Side-chain changes in an antibody Fv modelled against a Blastococcus DUF3263 protein

The site on this DUF3263 domain-containing protein, from Blastococcus sp. CCUG 61487, posed a problem of mixed chemistry. Its helices and loops presented acidic, basic and nonpolar side chains close together, so a binder had to cover greasy surface while accommodating charges of both signs. Every structure here was computed, and changes in binding were judged by prediction, not in the lab.

Target: MADEDHAILRFADQWWRTPGAKEVAIVDQFGITPTRFYQRLAHLIRQPAAAAAEPVLVHRLQRILARRQARRHHTTGGQR

Starting design: VH: EVQLVQSGAEVKKPGASVKVSCKASGYTFTDSLMHWVRQAPGQGLEWMGRIHPDNGDTNYAQKFQGRVTMTRDTSISTAYMELSRLRSDDTAVYYCARFQGWYWGQGTLVTVSS VL: QSVLTQPPSVSEAPRQRVTISCSGSSSNFRSSNFHWYQQLPGKAPKLLIYYNDSRRAGVSDRFSGSKSGTSASLAISGLQSEDEADYYCAAFVNKIRRWVFGGGTKLTVL

Structure prediction before any mutation:
């Protein structure tokens, strides 16, 4: 797994008080839009290399992204 | 291969300005943040700020706010850092760094002497 | 004040293990991830460890990182003369939206 992709996984595991704070941090730390970040993350967590390198983290992120996609919209309180 | 090639060393007098360039190759220039970091002789690394090359958005360290300007020219994949009202304690090697410091330019020595 | 504190220097004998610390205030660094850079004399910095404990491709497994609270550590085992360098920690401080470097640590292999 490429190091820059691994950095995306490690950032995504962090807890955030609000989705807005996470999106500001995505732009500030990666220089990409939140939409592009989540597209890359969704693609990345389906890769066998990601599951091999970070099996527990990838499984957790798959659950988090599935919940996020099911809601689509505003979240209240802290989210990963 | 990612490469960041910086402009050559400069000697400046106090009160002048300097503009250092950083030409990027080996990646899509507008897809990564570009940072500027300086290092005075015998001292540590000091983050100066960063630019988002796609839209030109900048964020500067408080110490340099008002004296530093970071720009880019996307047509030639080049970032620039300009520091104005130079003083002797601005003598340093100035680095550009792509992403979160994954790739660094070779450094540009700027000497400020009367 | 957003400061990362490192010891100015550390030294240890060849083949031994050394640890370099990096400490920040809880108010500014609680949510930060720590990154580590090696700077050989006369060279640009090189990223070793990102996001606390992830090793960059091509970096020897003798280098490892860890985080506890708002403190980070870089450990180097099996010390070699080639490891003599300056080492910097860095973190993005979410509260101020800025990067901060530690003061740096000079490693000497005696």
């Amino acid at each position: 797994m490429a190091d820059e992709d691994h950095a995306i996984l490690r950032f995504a595991d962090q807890w955030w008080r609000t989705p807005g704070a996470k999106e500001v941090a995505i732009v500030d730390q990666f220089g990409i839009t939140p939409t592009r970040f989540y597209q890359r993350l969704a693609h990345l967590i389906r890769q066998p290399a990601a599951a091999a390198a970070e099996p527990v983290l990838v499984h957790r992120l798959q659950r988090i992204l599935a919940r996020r996609q099911a809601r689509r919209h505003h979240t209240t309180g802290g989210q990963r | 291969e990612v490469q960041l090639v910086q402009s050559g060393a400069e000697v400046k007098k106090p009160g002048a300005s300097v503009k250092v360039s950083c030409k990027a190759s080996g990646y899509t220039f507008t897809d990564s943040l570009m940072h500027w970091v300086r290092q005075a002789p015998g001292q540590g690394l000091e983050w100066m700020g960063r630019i988002h090359p796609d839209n030109g958005d900048t964020n500067y360290a408080q110490k340099f706010q008002g004296r530093v300007t970071m720009t880019r020219d996307t047509s030639i994949s080049t970032a620039y850092m300009e520091l104005s009202r130079l003083r002797s304690d601005d003598t340093a090697v100035y680095y550009c760094a792509r992403f979160q410091g994954w790739y660094w330019g070779q450094g540009t020595l700027v000497t400020v002497s009367s | 004040q957003s400061v990362l504190t490192q010891p100015p220097s550390v030294s240890e004998a060849p083949r031994q293990r050394v640890t370099i610390s990096c400490s920040g205030s809880s108010s500014n660094f609680r949510s930060s991830n720590f990154h580590w850079y090696q700077q050989l004399p006369g060279k640009a910095p090189k990223l070793l460890i990102y996001y606390n404990d992830s090793r960059r491709a091509g970096v020897s497994d003798r280098f490892s990182g860890s985080k506890s609270g708002t403190s980070a550590s870089l450990a180097i085992s099996g010390l070699q003369s080639e490891d003599e360098a300056d080492y910097y920690c860095a973190a993005f401080v979410n509260k101020i939206r800025r990067w901060v470097f530690g003061g740096g640590t000079k490693l000497t292999v005696l």

Numbering is sequential along each chain. Binder residues are marked VH or VL, and unmarked residues belong to the target. Each mutant was built on, and compared with, the best design so far, called the reference.

The first mutant changed S to V at position 54 of VL, where the serine had hydrogen-bonded to R10. Against the reference, it was predicted to bind tighter, and the change was kept. The valine lay against H6 and R10, while VL Y50 traded its hydrogen bond to H6 for one to the D3 backbone. Covering the histidine ring and arginine stem was probably worth more than the serine's bond.

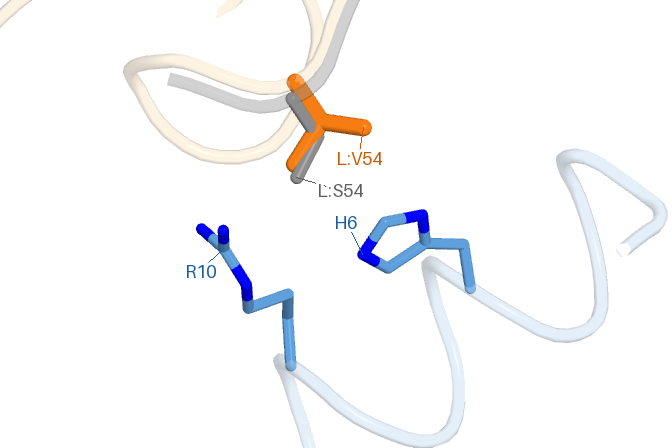
S to V at VL position 54 beside H6 and R10, with the old side chain gray, the new one orange and target residues blue. Only one of the repeated predictions is pictured each time, with dashes for its possible hydrogen bonds; only those that persist from model to model count as bonds in the text.

Next came three VH changes: R to P at position 50, F to Y at 99 and Q to M at 100. The old residues had, respectively, paired with D28, rested on E4 and F30, and bonded to the Q29 backbone. The predicted effect was neutral. The tyrosine preserved the ring contacts, but neither proline nor methionine held the target, suggesting that the two lost polar links were dispensable.

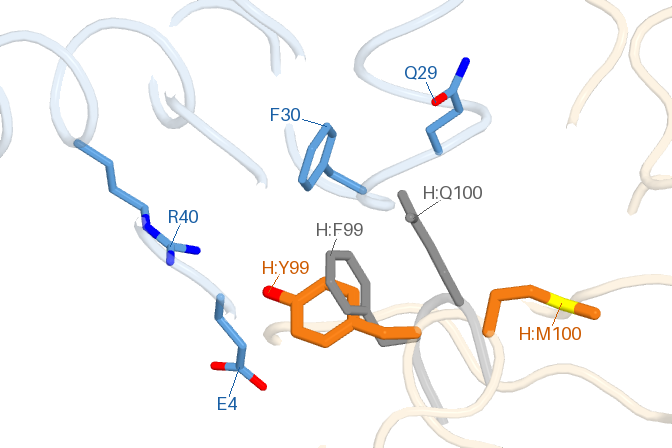
F to Y at VH position 99 and Q to M at 100, with E4, Q29 and F30.

Another VH mutant combined D to N at position 31, H to N at 52 and W to F at 102. The aspartate had paired with R36, the histidine had touched G31 and bonded to its backbone, and the tryptophan had covered D3, E4 and A7. The effect on modelled binding was an improvement, and all three were carried forward. VH N31 gave up the salt bridge, VH N52 retained the backbone bond, and VH F102 covered D3 and E4 while VH F99 reached A7. Smaller side chains may have seated better, but no single change could be credited.

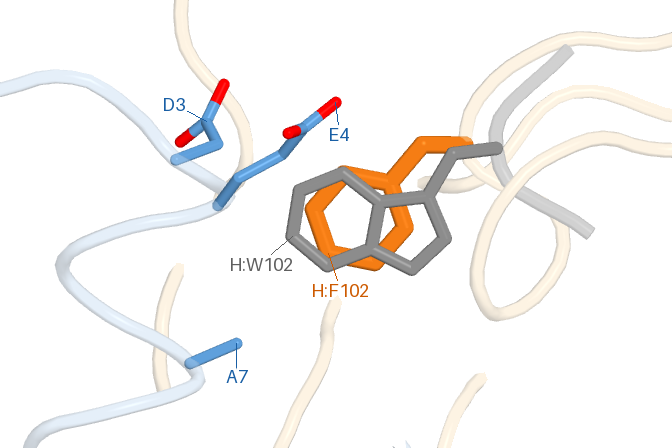
W to F at VH position 102, with D3, E4 and A7.

N to D at position 52 of VH was joined by S to G at 31 and Y to Q at 50 of VL. The asparagine had bonded to G31 and the serine's backbone to Q14, while the tyrosine had bonded to D3 and covered D3, H6 and A7. Predicted affinity was lost as a result. The glycine kept its bond, but the aspartate only grazed G31, and the glutamine retained just A7 and the D3 backbone bond. Losing the ring or the G31 bond could have been responsible.

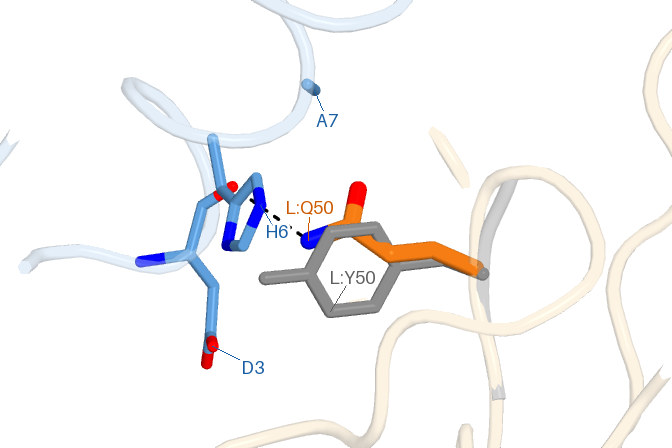
Y to Q at VL position 50, with D3, H6 and A7.

Y to L at position 51 of VL replaced a ring that lay across A7, R10 and F11, in a residue whose backbone bonded to R10. This seemed to diminish predicted affinity sharply. The leucine still touched A7 and R10 but lost F11 and the bond. Since this was a lone change, the tyrosine's broad, flat shape probably supplied a fit that nonpolar character alone could not.

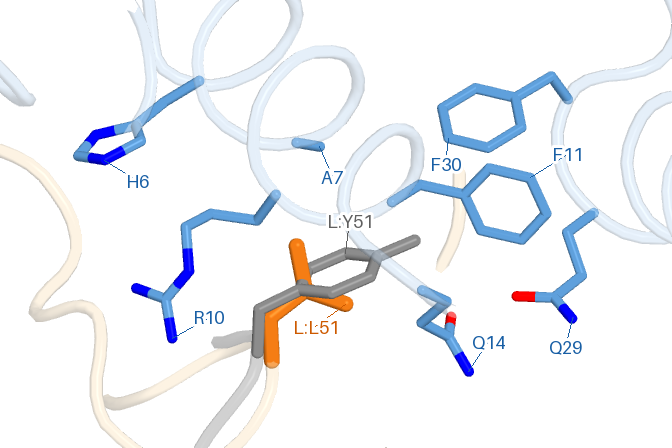
Y to L at VL position 51, with A7, R10 and F11 among the surrounding residues.

W to E at position 99 of VL altered a residue with no consistent target contact. Mutant and reference were predicted to bind about equally. The glutamate also stayed clear of the target, which probably explained the tolerance.

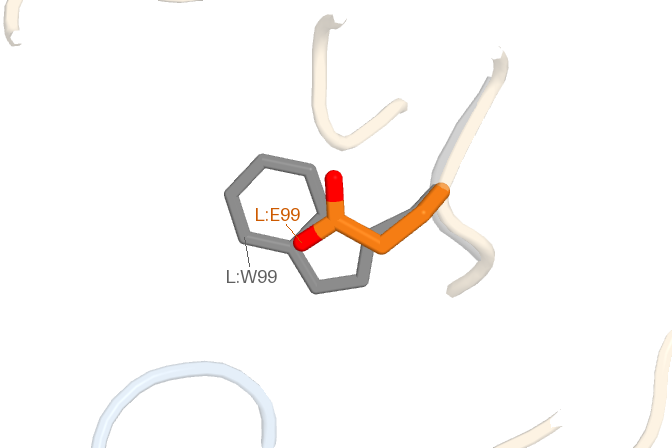
W to E at VL position 99, with no target residue near enough to draw.

N to L at position 94 of VL removed an amide that rested on W16 and bonded to Q29. The computed effect was neutral for binding. The leucine kept only the W16 contact, so the hydrogen bond appeared to be optional.

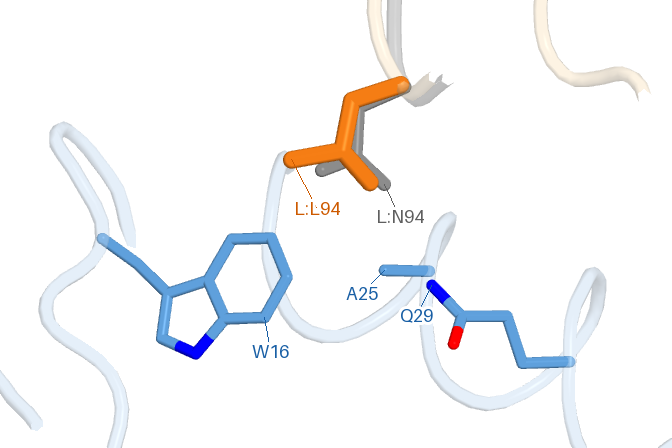
N to L at VL position 94, with W16, A25 and Q29.

F to L at position 99 of VH was combined with Y to W at 51 and R to E at 97 of VL. The phenylalanine had touched E4, A7 and F30, the tyrosine had spanned A7, R10 and F11, and the arginine had lain on V24 and paired with D28. The effect on predicted binding was a large reduction. The leucine lost its hold, the tryptophan kept R10 and F11 but left A7, and the glutamate touched only V24. Replacing the cation beside acidic D28 with an acid was a plausible cause, as was the altered ring at VL 51.

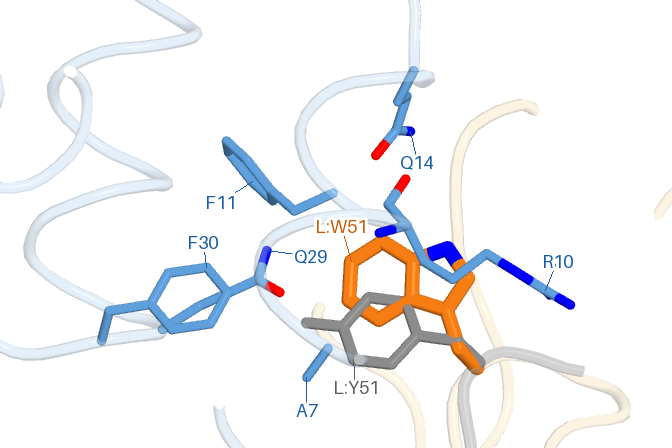
Y to W at VL position 51, with A7, R10 and F11 among the surrounding residues.

In VL, N to K at position 33 came with Y to L at 50. The asparagine had bonded to Q14, and the tyrosine had engaged D3, H6 and A7. The pair cost affinity in the prediction. The lysine merely leaned on Q14, VL S31 lost its bond there too, and the leucine touched only A7. Either the missing ring or the loosened hold on Q14 could have explained it.

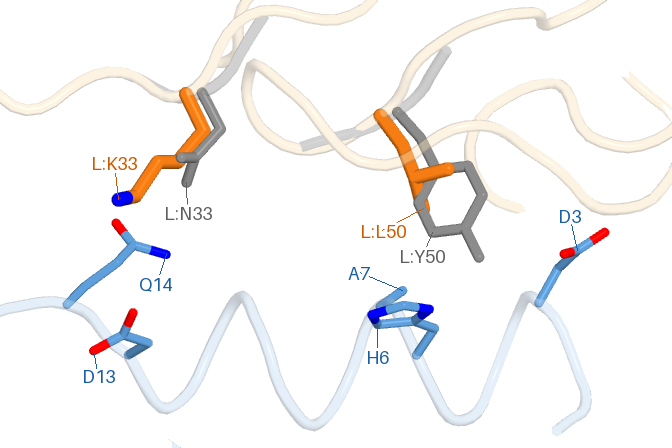
Y to L at VL position 50 and N to K at 33, with D3, H6, A7 and Q14.

S to R at position 31 of VL changed a residue bonded to Q14 through its backbone. This seemed to leave modelled affinity intact. The arginine kept that bond and reached W15 without evident benefit, consistent with a position that worked through its main chain.

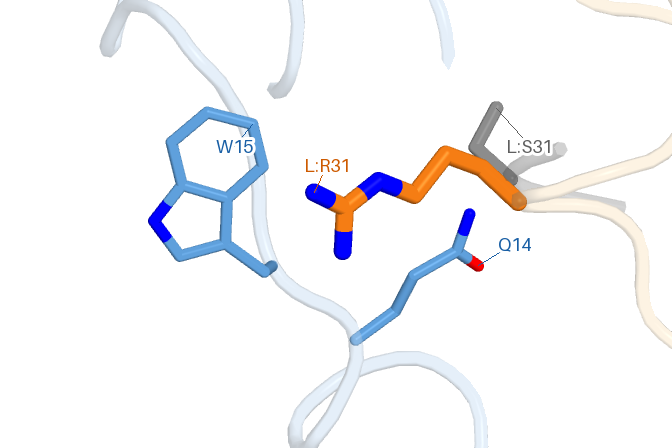
S to R at VL position 31, with Q14 and W15.

F to D at position 99 of VH, which had touched E4, A7 and F30, was paired with Y to F at position 50 of VL, which had covered D3, H6 and A7 and bonded to D3. The mutant was predicted to bind much like the reference. The aspartate hardly met the target, whereas the new phenylalanine kept all the tyrosine's packing without its hydrogen bonds. VL R56 paired with D3, but had also done so in the weaker glutamine and leucine mutants. The ring at VL 50 therefore seemed to matter more than its hydroxyl, and the ring at VH 99 looked replaceable.

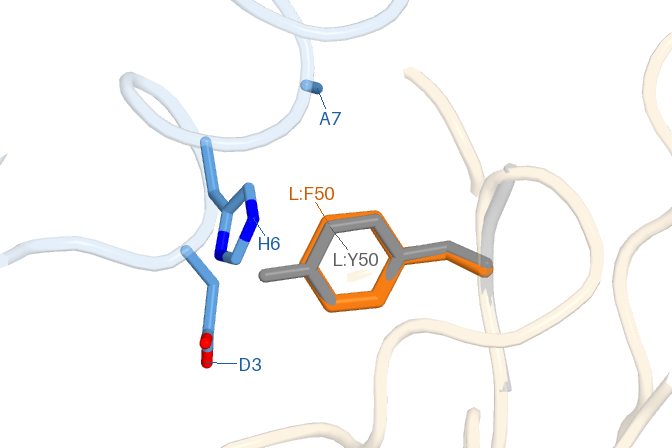
Y to F at VL position 50, with D3, H6 and A7.

N to S at position 52 and F to T at 102 of VH accompanied V to R at 54 of VL. The old residues had bonded to G31, covered D3 and E4, and rested on H6 and R10, respectively. The computed effect was strongly unfavorable. Serine and threonine scarcely reached the target. The arginine kept the valine's contacts and paired with the target's E54, but brought positive charge close to R10. Repulsion and lost VH contacts may both have contributed.

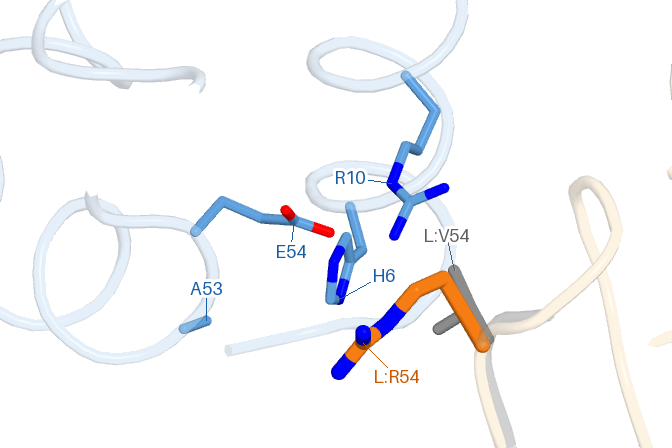
V to R at VL position 54, with H6, R10 and E54.

N to Y at position 28 of VL involved a residue with no regular target contact. Its effect on predicted binding was neutral. The tyrosine found no partner either. VH R50 lost its salt bridge to D28, again suggesting that this link counted for little.

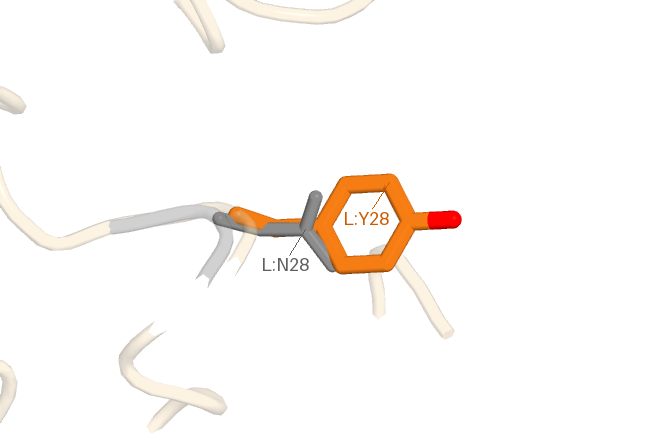
N to Y at VL position 28, with no target residue in range.

G to L at position 101 of VH, which had no stable target contact, came with R to K at position 97 of VL, which had touched V24 and paired with D28. Predicted affinity was gained, and this mutant became the reference. The lysine kept the salt bridge but left V24, and the leucine stayed off the target. Next to it, VH Q100 now bonded to the Q29 side chain and lay on F30, while VH N31 bonded to R36. The leucine may have steadied its loop, though the two changes were not separated.

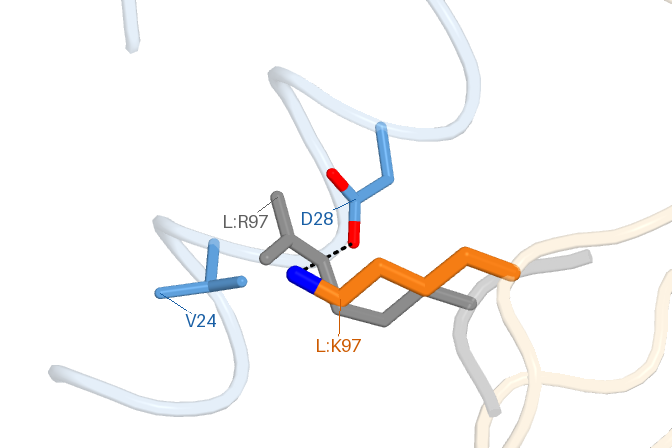
R to K at VL position 97, with V24 and D28.

In VL, R to H at position 55 was combined with A to Y at 57. The arginine had only brushed D3, and the alanine had bonded to it through the backbone. The pair seemed to leave predicted affinity unchanged. Both contacts persisted, probably because neither depended much on the side chain.

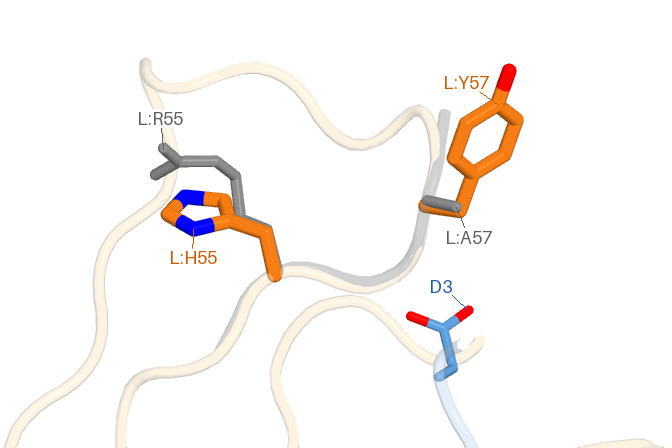
R to H at VL position 55 and A to Y at 57, with D3.

S to T at position 32 of VH altered a residue in marginal contact with F30. The mutant was modelled as binding about as tightly as the reference. The threonine was equally peripheral, its extra methyl apparently finding nothing useful to cover.

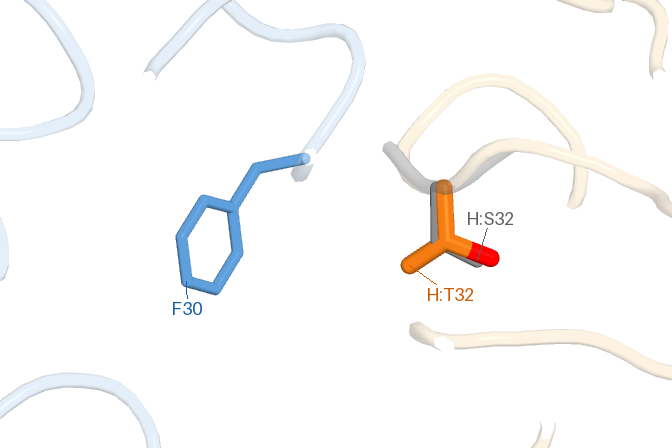
S to T at VH position 32, with F30.

The best design overall was thus the reference carrying N31, N52, L101 and F102 in VH and V54 and K97 in VL. It was predicted to bind far better than the start, with a confidently modelled interface.

Final design: VH: EVQLVQSGAEVKKPGASVKVSCKASGYTFTNSLMHWVRQAPGQGLEWMGRINPDNGDTNYAQKFQGRVTMTRDTSISTAYMELSRLRSDDTAVYYCARFQLFYWGQGTLVTVSS VL: QSVLTQPPSVSEAPRQRVTISCSGSSSNFRSSNFHWYQQLPGKAPKLLIYYNDVRRAGVSDRFSGSKSGTSASLAISGLQSEDEADYYCAAFVNKIKRWVFGGGTKLTVL

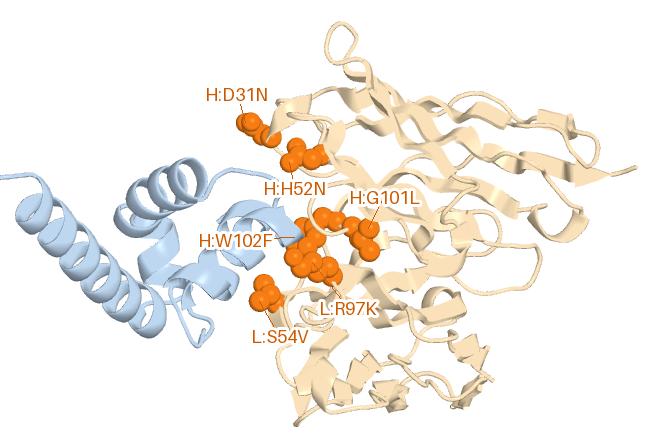
The final complex, with the target pale blue, the binder pale orange and side chains that differ from the start as orange spheres.

The predictions favored shape-matched cover of the target helix running from D3 to F11. The clearest single-change evidence supported tyrosine at VL 51, spanning A7, R10 and F11, and a small nonpolar residue, valine, at VL 54 over H6 and R10. Combined changes pointed to an aromatic ring at VL 50 and were consistent with phenylalanine at VH 102 over D3. Around this patch, the favored design had a cation at VL 97 for D28, amides at VL 33 for Q14 and VH 52 for the G31 backbone, and leucine at VH 101. VL D53 paired with R10, and VH R98 and VH Y103 engaged E4, but these were never varied.

The predictions argued most directly against leucine at VL 51. With less certainty, they also disfavored tryptophan there, a nonaromatic VL 50, a shortened VH 102, positive charge at VL 54 and negative charge at VL 97. Changes at positions that bound through the backbone or barely reached the target usually offered no predicted gain.